Q: The target is a histone acetyltransferase from Hibiscus trionum, possibly a single domain of it: MMKKLSKVLEVLLHSARCRSRCSDPHCHLMKKLFSHSKACTVRSSGGCRHCKKAWLILIMHARNCKESDCVVPRCRDLKQHAKSLAQKPAVV

The starting antibody Fv, numbered sequentially along each chain, is: VH: QVQLQQSGAELVKPGASVKISCKASGYNFTYYDLNWVKQRPGKGLEWIGQIDPESGDVNYNGKFKGKATLTADKSSSTAYMQFSSLTSEDSAVYFCAREKDFFSDGFDYWGQGTTLTVSS VL: DIQMTQTTSSLSASLGDRVSISCRASQDLYYSVNWYQQKPDGTVKLLIHYSDYLHSGVPSRFSGSGFGTDYSLTITNLEQEDIATYFCQQSYIYPVTFGAGTKLEIK

A model of the two together, with the target as the first chain:
């Protein structure tokens, strides 16, 4: 899991810092993923696969992120809920 | 080159079990989810389920839960789909297909298909 | 489950033509649509992913578009090799579902 997501986490960080149109298709798709989550009426709890992916990578990023002013969406909020994040693996 | 090589055609009797294999080559097997798809003549495509070869976790289409069992063997880079209690409704061509990546879940490589015939 | 409807089951066109194949979903997909080509010999290839991204190695005469519940695949400058059945697929919500397919024939 960690190895196959390491590239995705790099793209997450890049896309959060990228100010303009980017020629990297992965950066563009990452931005669309987070744009989707703002408009989605189903969300992760309703079975939306894209919201589940967004939630997964945000949780994984936040577990290891030490930046107090991290620009990754929801990172600061997720750090504050570290105990609730630790309980999610039990739902597997 | 990425390739998914499926096992050969099967002719089986109702009530039997069958196990279809899908051998992956040309990429890191545990980095991509594998999907299984059913196609009957003159019918569309039905998604059976998806396996993560790294963890062994499976997402089943509820229609096939209890009917199909998806597994993967990391050491041989091979995914398997086993059917139990076969009926004539299970006669179809079955494909394995690789999910493209995290950003897109299109199936970018497909096996050649395995024809299953269940005949009384 | 999300229903995917391809109302045109069969389509005839001439070499060099432009055709569009429609796909309608029973609910918003937020661009989570993929398109596949199945050749007469049964081989299946990905053409378009995430509504309008051309898969690598696919000719640029294929394109995708759409919004909400309505998506389409467009093929320009039709070639003999485009004889195939075309399927849309939603990947938004489990279970993954497909349209019934549109068979393209060249006159």
């Amino acid at each position: 899991m960690m190895k196959k997501l390491s590239k995705v986490l790099e793209v997450l960080l890049h896309s959060a810092r990228c100010r303009s149109r980017c020629s990297d298709p992965h950066c563009h798709l990452m931005k669309k993923l987070f744009s989707h989550s703002k408009a989605c009426t189903v969300r992760s709890s309703g079975g939306c696969r894209h919201c589940k992916k967004a939630w997964l990578i945000l949780i994984m990023h936040a577990r290891n992120c030490k930046e107090s002013d991290c620009v990754v969406p929801r990172c600061r909020d997720l750090k504050q809920h570290a105990k609730s994040l630790a309980q999610k693996p039990a739902v597997v | 080159q990425v390739q998914l090589q499926q096992s050969g055609a099967e002719l089986v009797k109702p009530g039997a079990s069958v196990k279809i294999s899908c051998k992956a080559s040309g990429y890191n097997f545990t980095y991509y989810d594998l999907n299984w798809v059913k196609q009957r003549p003159g019918k569309g495509l039905e998604w059976i389920g998806q396996i993560d070869p790294e963890s062994g976790d499976v997402n089943y289409n509820g229609k096939f839960k209890g009917k199909a069992t998806l597994t993967a063997d990391k050491s041989s880079s091979t995914a398997y789909m086993q059917f139990s209690s076969l009926t004539s409704e299970d006669s179809a061509v079955y494909f394995c297909a690789r999910e493209k990546d995290f950003f897109s879940d299109g199936f970018d490589y497909w096996g050649q298909g395995t024809t299953l015939t269940v005949s009384s | 489950d999300i229903q995917m409807t391809q109302t045109t089951s069969s389509l005839s066109a001439s070499l060099g033509d432009r055709v569009s194949i429609s796909c309608r979903a029973s609910q918003d997909l937020y661009y989570s649509v993929n398109w596949y080509q199945q050749k007469p010999d049964g081989t299946v290839k990905l053409l378009i992913h995430y509504s309008d991204y051309l898969h690598s190695g696919v000719p640029s005469r294929f394109s995708g578009s759409g919004f909400g519940t309505d998506y389409s695949l467009t093929i320009t400058n039709l070639e003999q090799e485009d004889i195939a059945t075309y399927f849309c697929q939603q990947s938004y919500i489990y279970p993954v579902t497909f349209g019934a397919g549109t068979k393209l024939e060249i006159k």

A: All the structures and outcomes here are computed predictions, not measurements, so real binding may differ.

Q: What does light I93M do in the first trial?

A: It is predicted to bind more weakly, so the starting antibody remains the working design. In CDR-L3, light Ile93 rests against target Val42 and Gly47. A branched side chain may fit this loop better than flexible methionine, but the variant cannot be placed reliably enough to tell.

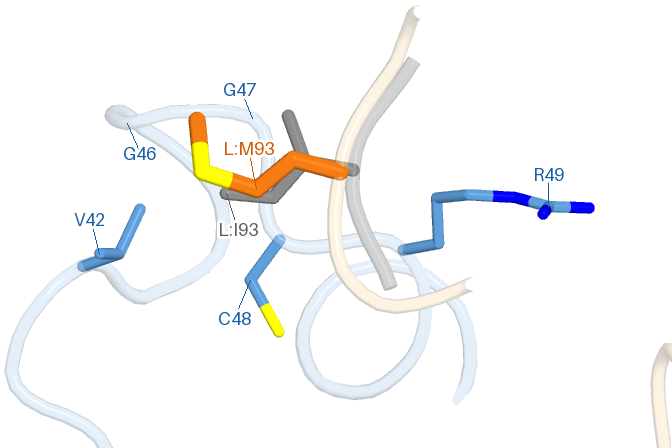
Light I93M, with the old side chain gray, the new one orange, and target residues including Val42 and Gly47 blue. Only one of the repeated predictions is pictured each time, with dashes for its possible hydrogen bonds; the description keeps to bonds found in a majority of the models.

Q: What about light Y53L + Y92D?

A: Predicted binding is weaker, and the pair is dropped. Light Tyr53 in CDR-L2 hydrogen-bonds to target His28 and lies against Leu29 and Lys32. Light Tyr92 in CDR-L3 covers target His36, Cys40, Val42 and Cys48. Losing both rings may cost packing, though the variant's position is uncertain.

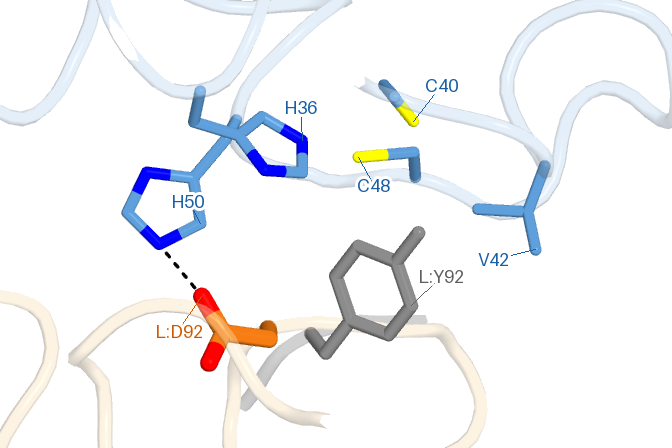
Light Y92D beside target His36, Cys40, Val42 and Cys48.

Q: And light Y50D + Y92M?

A: This pair is predicted to bind more tightly and is carried forward. In CDR-L2, light Asp50 keeps tyrosine's contact with target Leu29 but gives up Lys32 and His50. Light Met92 settles against target Cys48 and His50, preserving the backbone hydrogen bond to Arg49. Light Tyr30 and Tyr31 gain contacts, while heavy Asp52 loses its salt bridge to target Lys4. Slimmer side chains may let the light chain seat better, but neither replacement can be credited alone.

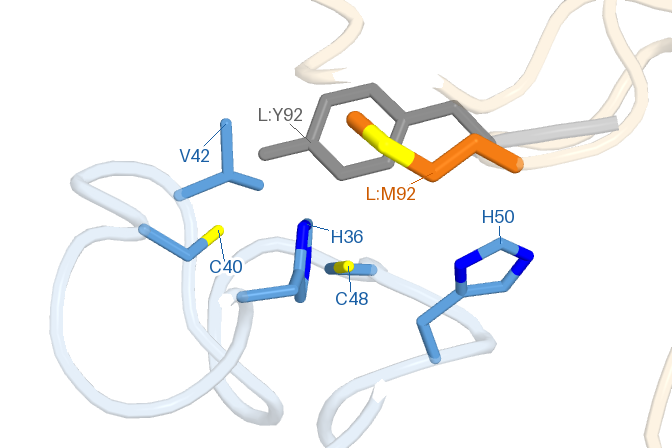
Light Y92M with target His36, Cys48 and His50.

Q: How does heavy Y31D fare?

A: Tighter binding is predicted, and it joins the working design. Heavy Tyr31 in CDR-H1 leans on target Lys4, whereas aspartate only grazes Lys3 and Lys4. With so little direct contact, the gain may come from placing a negative charge near these lysines.

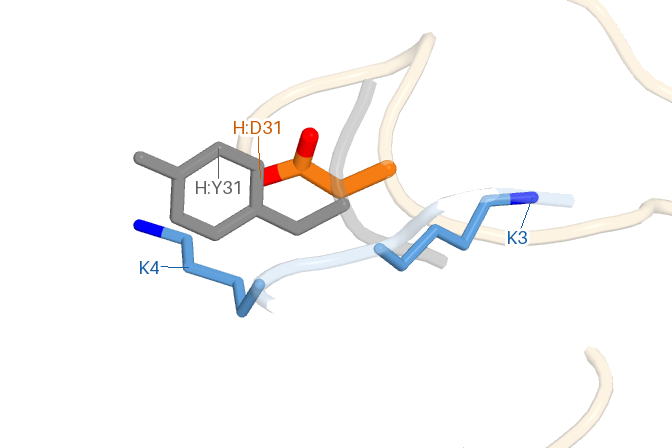
Heavy Y31D near target Lys3 and Lys4.

Q: What happens with heavy F102M + D105E?

A: The design is predicted to bind much more weakly, so neither is kept. In CDR-H3, heavy Phe102 nestles among target Leu5, Val8, Lys53 and Ile57, and heavy Asp105 hydrogen-bonds to target His50. The replacements preserve hydrophobicity and charge, suggesting that shape or reach matters, but there is no dependable model of the new contacts.

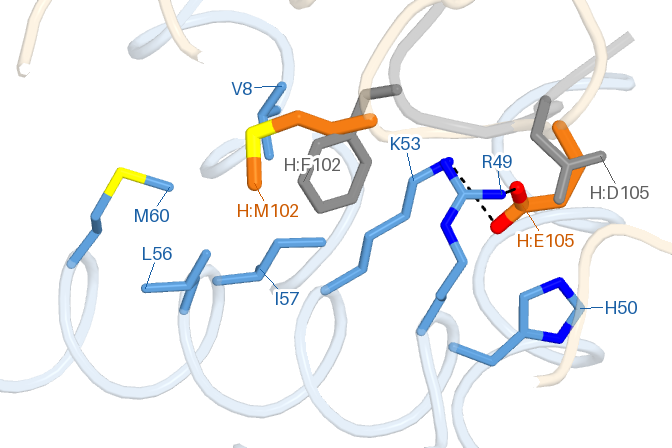
Heavy F102M + D105E among target Val8, His50, Lys53 and Ile57.

Q: And with heavy D33Y + K100F?

A: Binding is expected to weaken, and the pair is set aside. Heavy Asp33 in CDR-H1 forms a salt bridge with target Lys3, while tyrosine merely brushes Arg49. Neither lysine nor phenylalanine at heavy 100 in CDR-H3 holds a lasting target contact. Several light-chain contacts also shift, leaving the cause unclear.

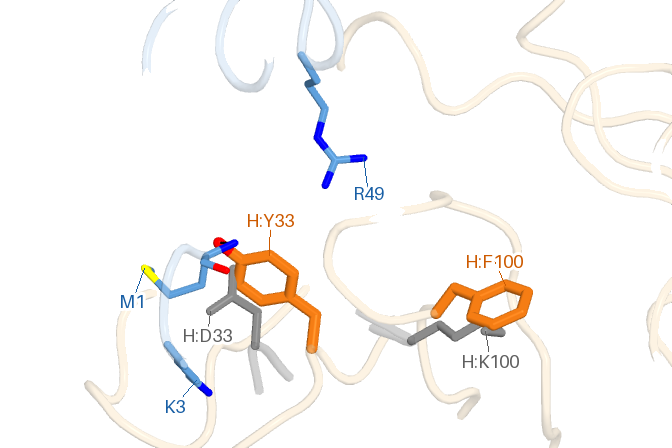
Heavy D33Y + K100F with target Met1, Lys3 and Arg49.

Q: What does heavy D101W do?

A: It is predicted to bind far more weakly and is discarded. Heavy Asp101 in CDR-H3 hardly reaches target Lys53. Tryptophan adds packing against target Met1 and Lys4, but heavy Asp33 loses its salt bridge to target Lys3. A small acid probably suits these lysine-rich surroundings better than a bulky ring.

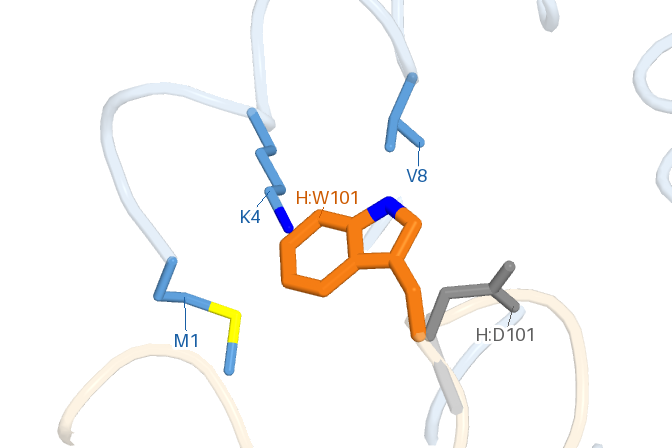
Heavy D101W beside target Met1, Lys4 and Val8.

Q: How about heavy D31Y + D101E?

A: Much weaker binding is predicted, so both aspartates stay. Heavy Tyr31 returns to target Lys4, and heavy Glu101 reaches a hydrogen bond with target His26. Undoing the earlier gain at heavy 31 plausibly explains part of the loss; the longer acid's share cannot be separated.

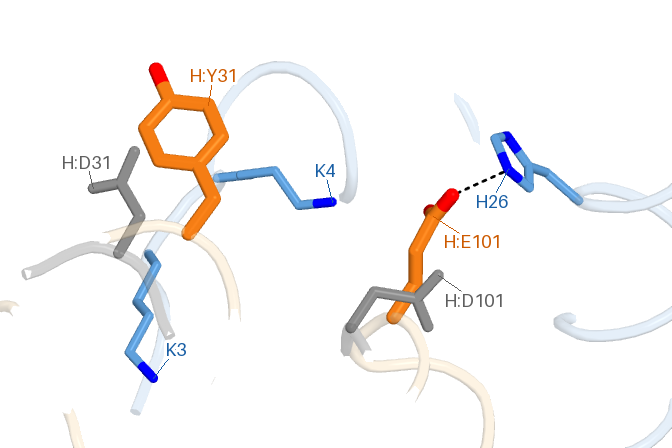
Heavy D31Y + D101E with target Lys3, Lys4 and His26.

Q: What comes of heavy D105S?

A: This variant is modelled as binding far more weakly and is dropped. Serine makes no stable contact in place of aspartate's hydrogen bond to target His50, and light Ser91 loses a hydrogen bond to target Arg49. Aspartate's reach and charge may both help organize this basic patch.

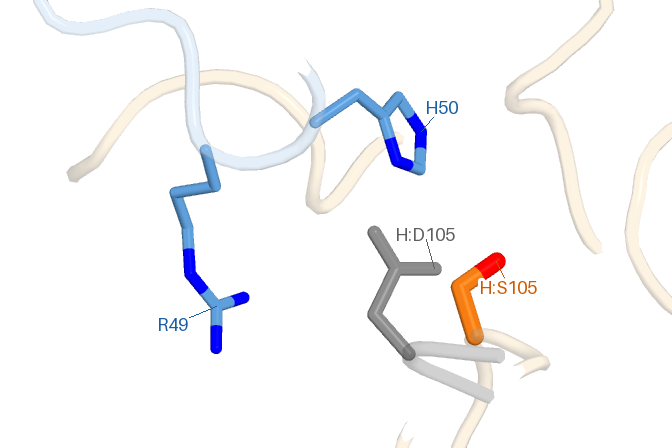
Heavy D105S near target Arg49 and His50.

Q: And heavy D33Y + light Y31Q?

A: Predicted binding is about the same, and the working design stands. The salt bridge from heavy Asp33 to target Lys3 disappears again. In CDR-L1, light Gln31 still touches target Lys32 but lacks tyrosine's packing on His36 and its hydrogen bonds to the Lys32 and Leu33 backbone. A new backbone hydrogen bond between light Asp50 and target Lys32 may compensate, or the lost contacts may matter little.

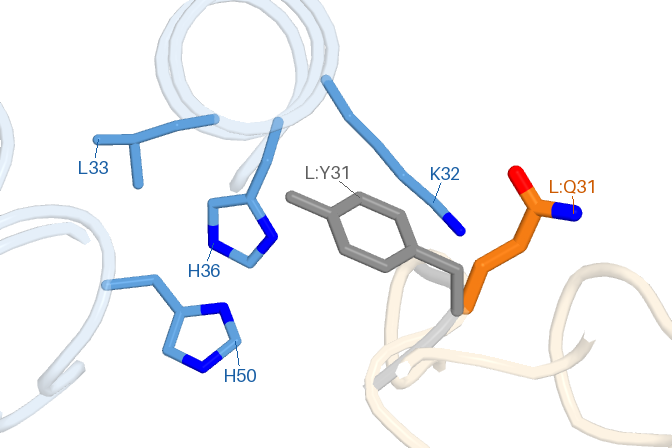
Light Y31Q beside target Lys32, Leu33 and His36.

Q: What does light Y53L do alone?

A: It leaves predicted binding essentially unchanged and is not adopted. Leucine retains the contact with target Leu29 while giving up His28 and Lys32, so tyrosine's hydrogen bond seems dispensable. That points toward light Y92D as the problem in the earlier pair, although the working design has changed since.

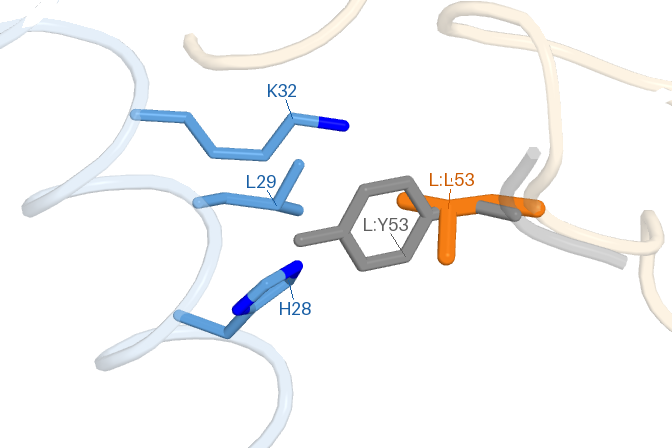
Light Y53L with target His28, Leu29 and Lys32.

Q: How does heavy E99K turn out?

A: It is predicted to bind more weakly, so glutamate stays. Heavy Glu99 in CDR-H3 forms a salt bridge with target Arg49, whereas lysine puts positive charge beside Arg49 and Lys53. Heavy Asp105 picks up salt bridges to both, apparently too little to offset the repulsion and lost contacts.

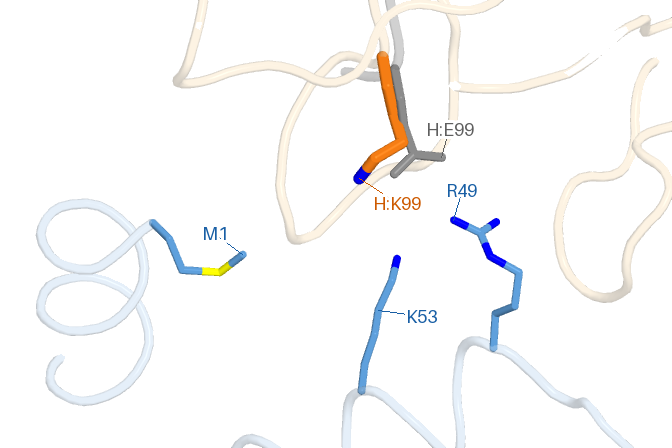
Heavy E99K near target Arg49 and Lys53.

Q: What about light D50N?

A: The prediction is tighter binding, and asparagine enters the working design. Both side chains touch target Leu29, and heavy Phe102 regains a contact with target Leu33. The local contacts do not explain the gain, but a neutral amide may be easier than a charge to bury beside leucine.

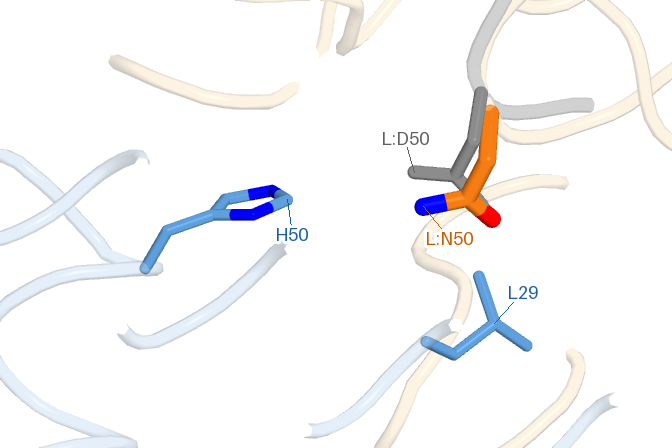
Light D50N beside target Leu29 and His50.

Q: And heavy F102Q + light N50M?

A: Together they are expected to bind more weakly, and neither is retained. Heavy Gln102 keeps target Val8 and the backbone hydrogen bond to Lys53, but trades packing on Leu5, Leu33, Lys53 and Ile57 for Met2 and Lys3. Light Met50 contacts target Lys32 and His50 instead of Leu29. Poorer coverage of the hydrophobic surface is a likely cause, and either replacement could contribute.

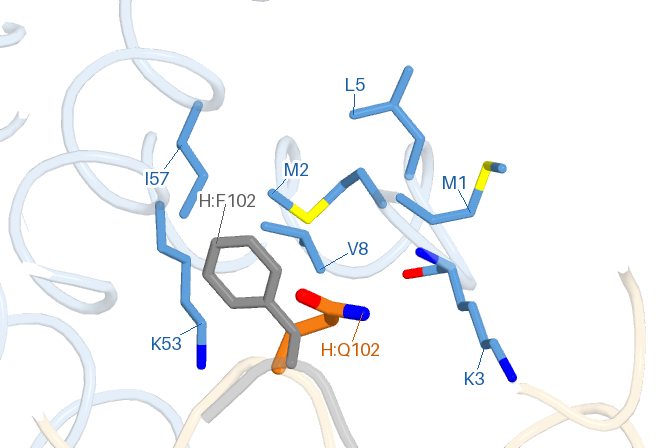
Heavy F102Q among target Met2, Lys3, Leu5, Val8, Lys53 and Ile57.

Q: What is the effect of light Y53I?

A: Predicted binding holds about level, and tyrosine stays. Isoleucine only skims target His28 and Leu29, losing the hydrogen bond and the Lys32 contact. Light Tyr30 gains hydrogen bonds while heavy Phe102 and Phe103 shed some packing. As with leucine, this position appears tolerant.

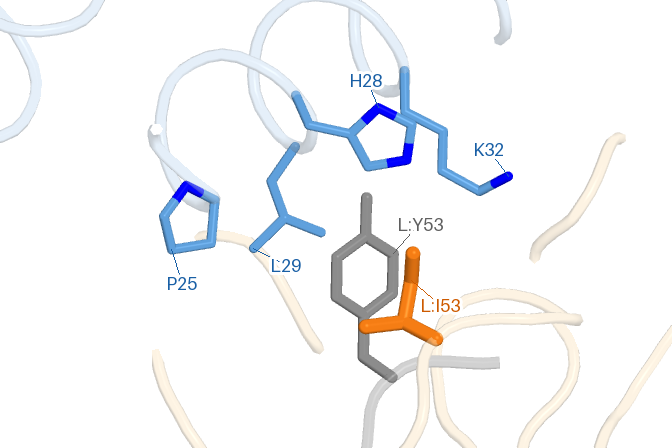
Light Y53I with target Pro25, His28, Leu29 and Lys32.

Q: How does light S91D fare?

A: It is predicted to bind much more weakly and is left out. Light Ser91 in CDR-L3 hydrogen-bonds to target Arg49 through both backbone and side chain. Aspartate keeps the backbone bond, but its side chain bonds to target His50 instead, and heavy Phe102 loses target Leu5 and Leu33. This spot may need a small hydroxyl more than another negative charge.

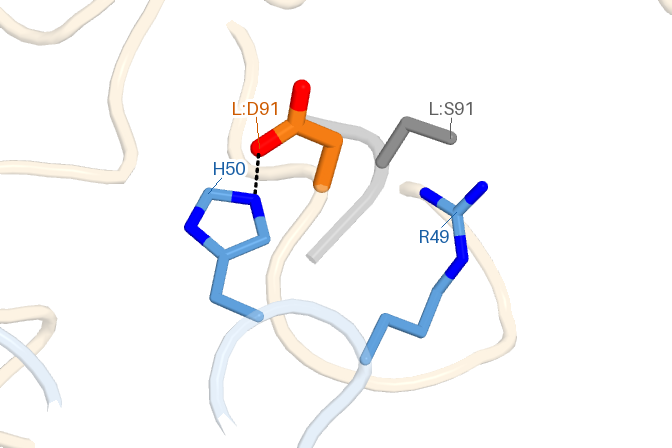
Light S91D beside target Arg49 and His50.

Q: What does heavy D101W do in the current working design?

A: Far weaker binding is again predicted, and aspartate is kept. This time the variant has no trustworthy placement, so contacts cannot explain the loss. Heavy Asp101 makes only glancing contact with target Lys53, yet tryptophan is disfavored in both backgrounds.

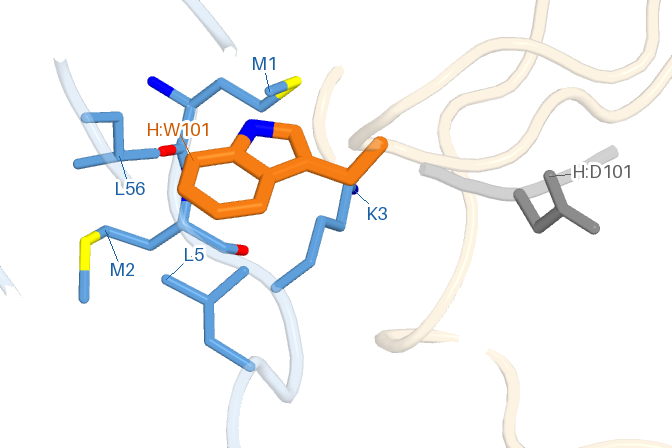
Heavy D101W laid onto the earlier design's pose, with target Met1, Met2, Lys3, Leu5 and Leu56.

Q: Which design is best overall?

A: The one carrying heavy Y31D + light Y50N + light Y92M. It is predicted to bind far more tightly than the start, with moderate confidence in the modelled interface, where heavy Asp31 now forms a salt bridge with target Lys4.

Its sequence is: VH: QVQLQQSGAELVKPGASVKISCKASGYNFTDYDLNWVKQRPGKGLEWIGQIDPESGDVNYNGKFKGKATLTADKSSSTAYMQFSSLTSEDSAVYFCAREKDFFSDGFDYWGQGTTLTVSS VL: DIQMTQTTSSLSASLGDRVSISCRASQDLYYSVNWYQQKPDGTVKLLIHNSDYLHSGVPSRFSGSGFGTDYSLTITNLEQEDIATYFCQQSMIYPVTFGAGTKLEIK

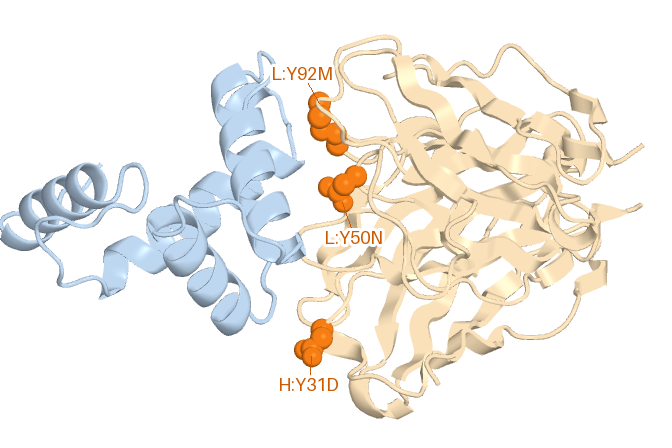
The whole final complex, with the target pale blue, the binder pale orange and side chains that differ from the start as orange spheres.

Q: What does this target want from a binder?

A: The predictions favor hydrophobic rings on its helices and well-placed acids near its basic residues. Heavy Phe102 covers target Leu5, Val8, Leu33 and Ile57, while heavy Phe103, never replaced, covers target Val11, His26, Leu29 and Met30. Heavy Asp31, Glu99 and Asp105 meet target Lys4, Arg49 and His50 respectively. On the light chain, the favored residues are neutral Asn50 beside target Leu29, small Ser91 at target Arg49, and hydrophobic Met92 against target Cys48 and His50. Light 53 accepts tyrosine, leucine or isoleucine.

The predictions argue against positive charge at heavy 99, a bulky ring at heavy 101, serine at heavy 105 and methionine at light 93. They also disfavor aspartate at light 91, so even beside an arginine, an acid seems to help only where it fits.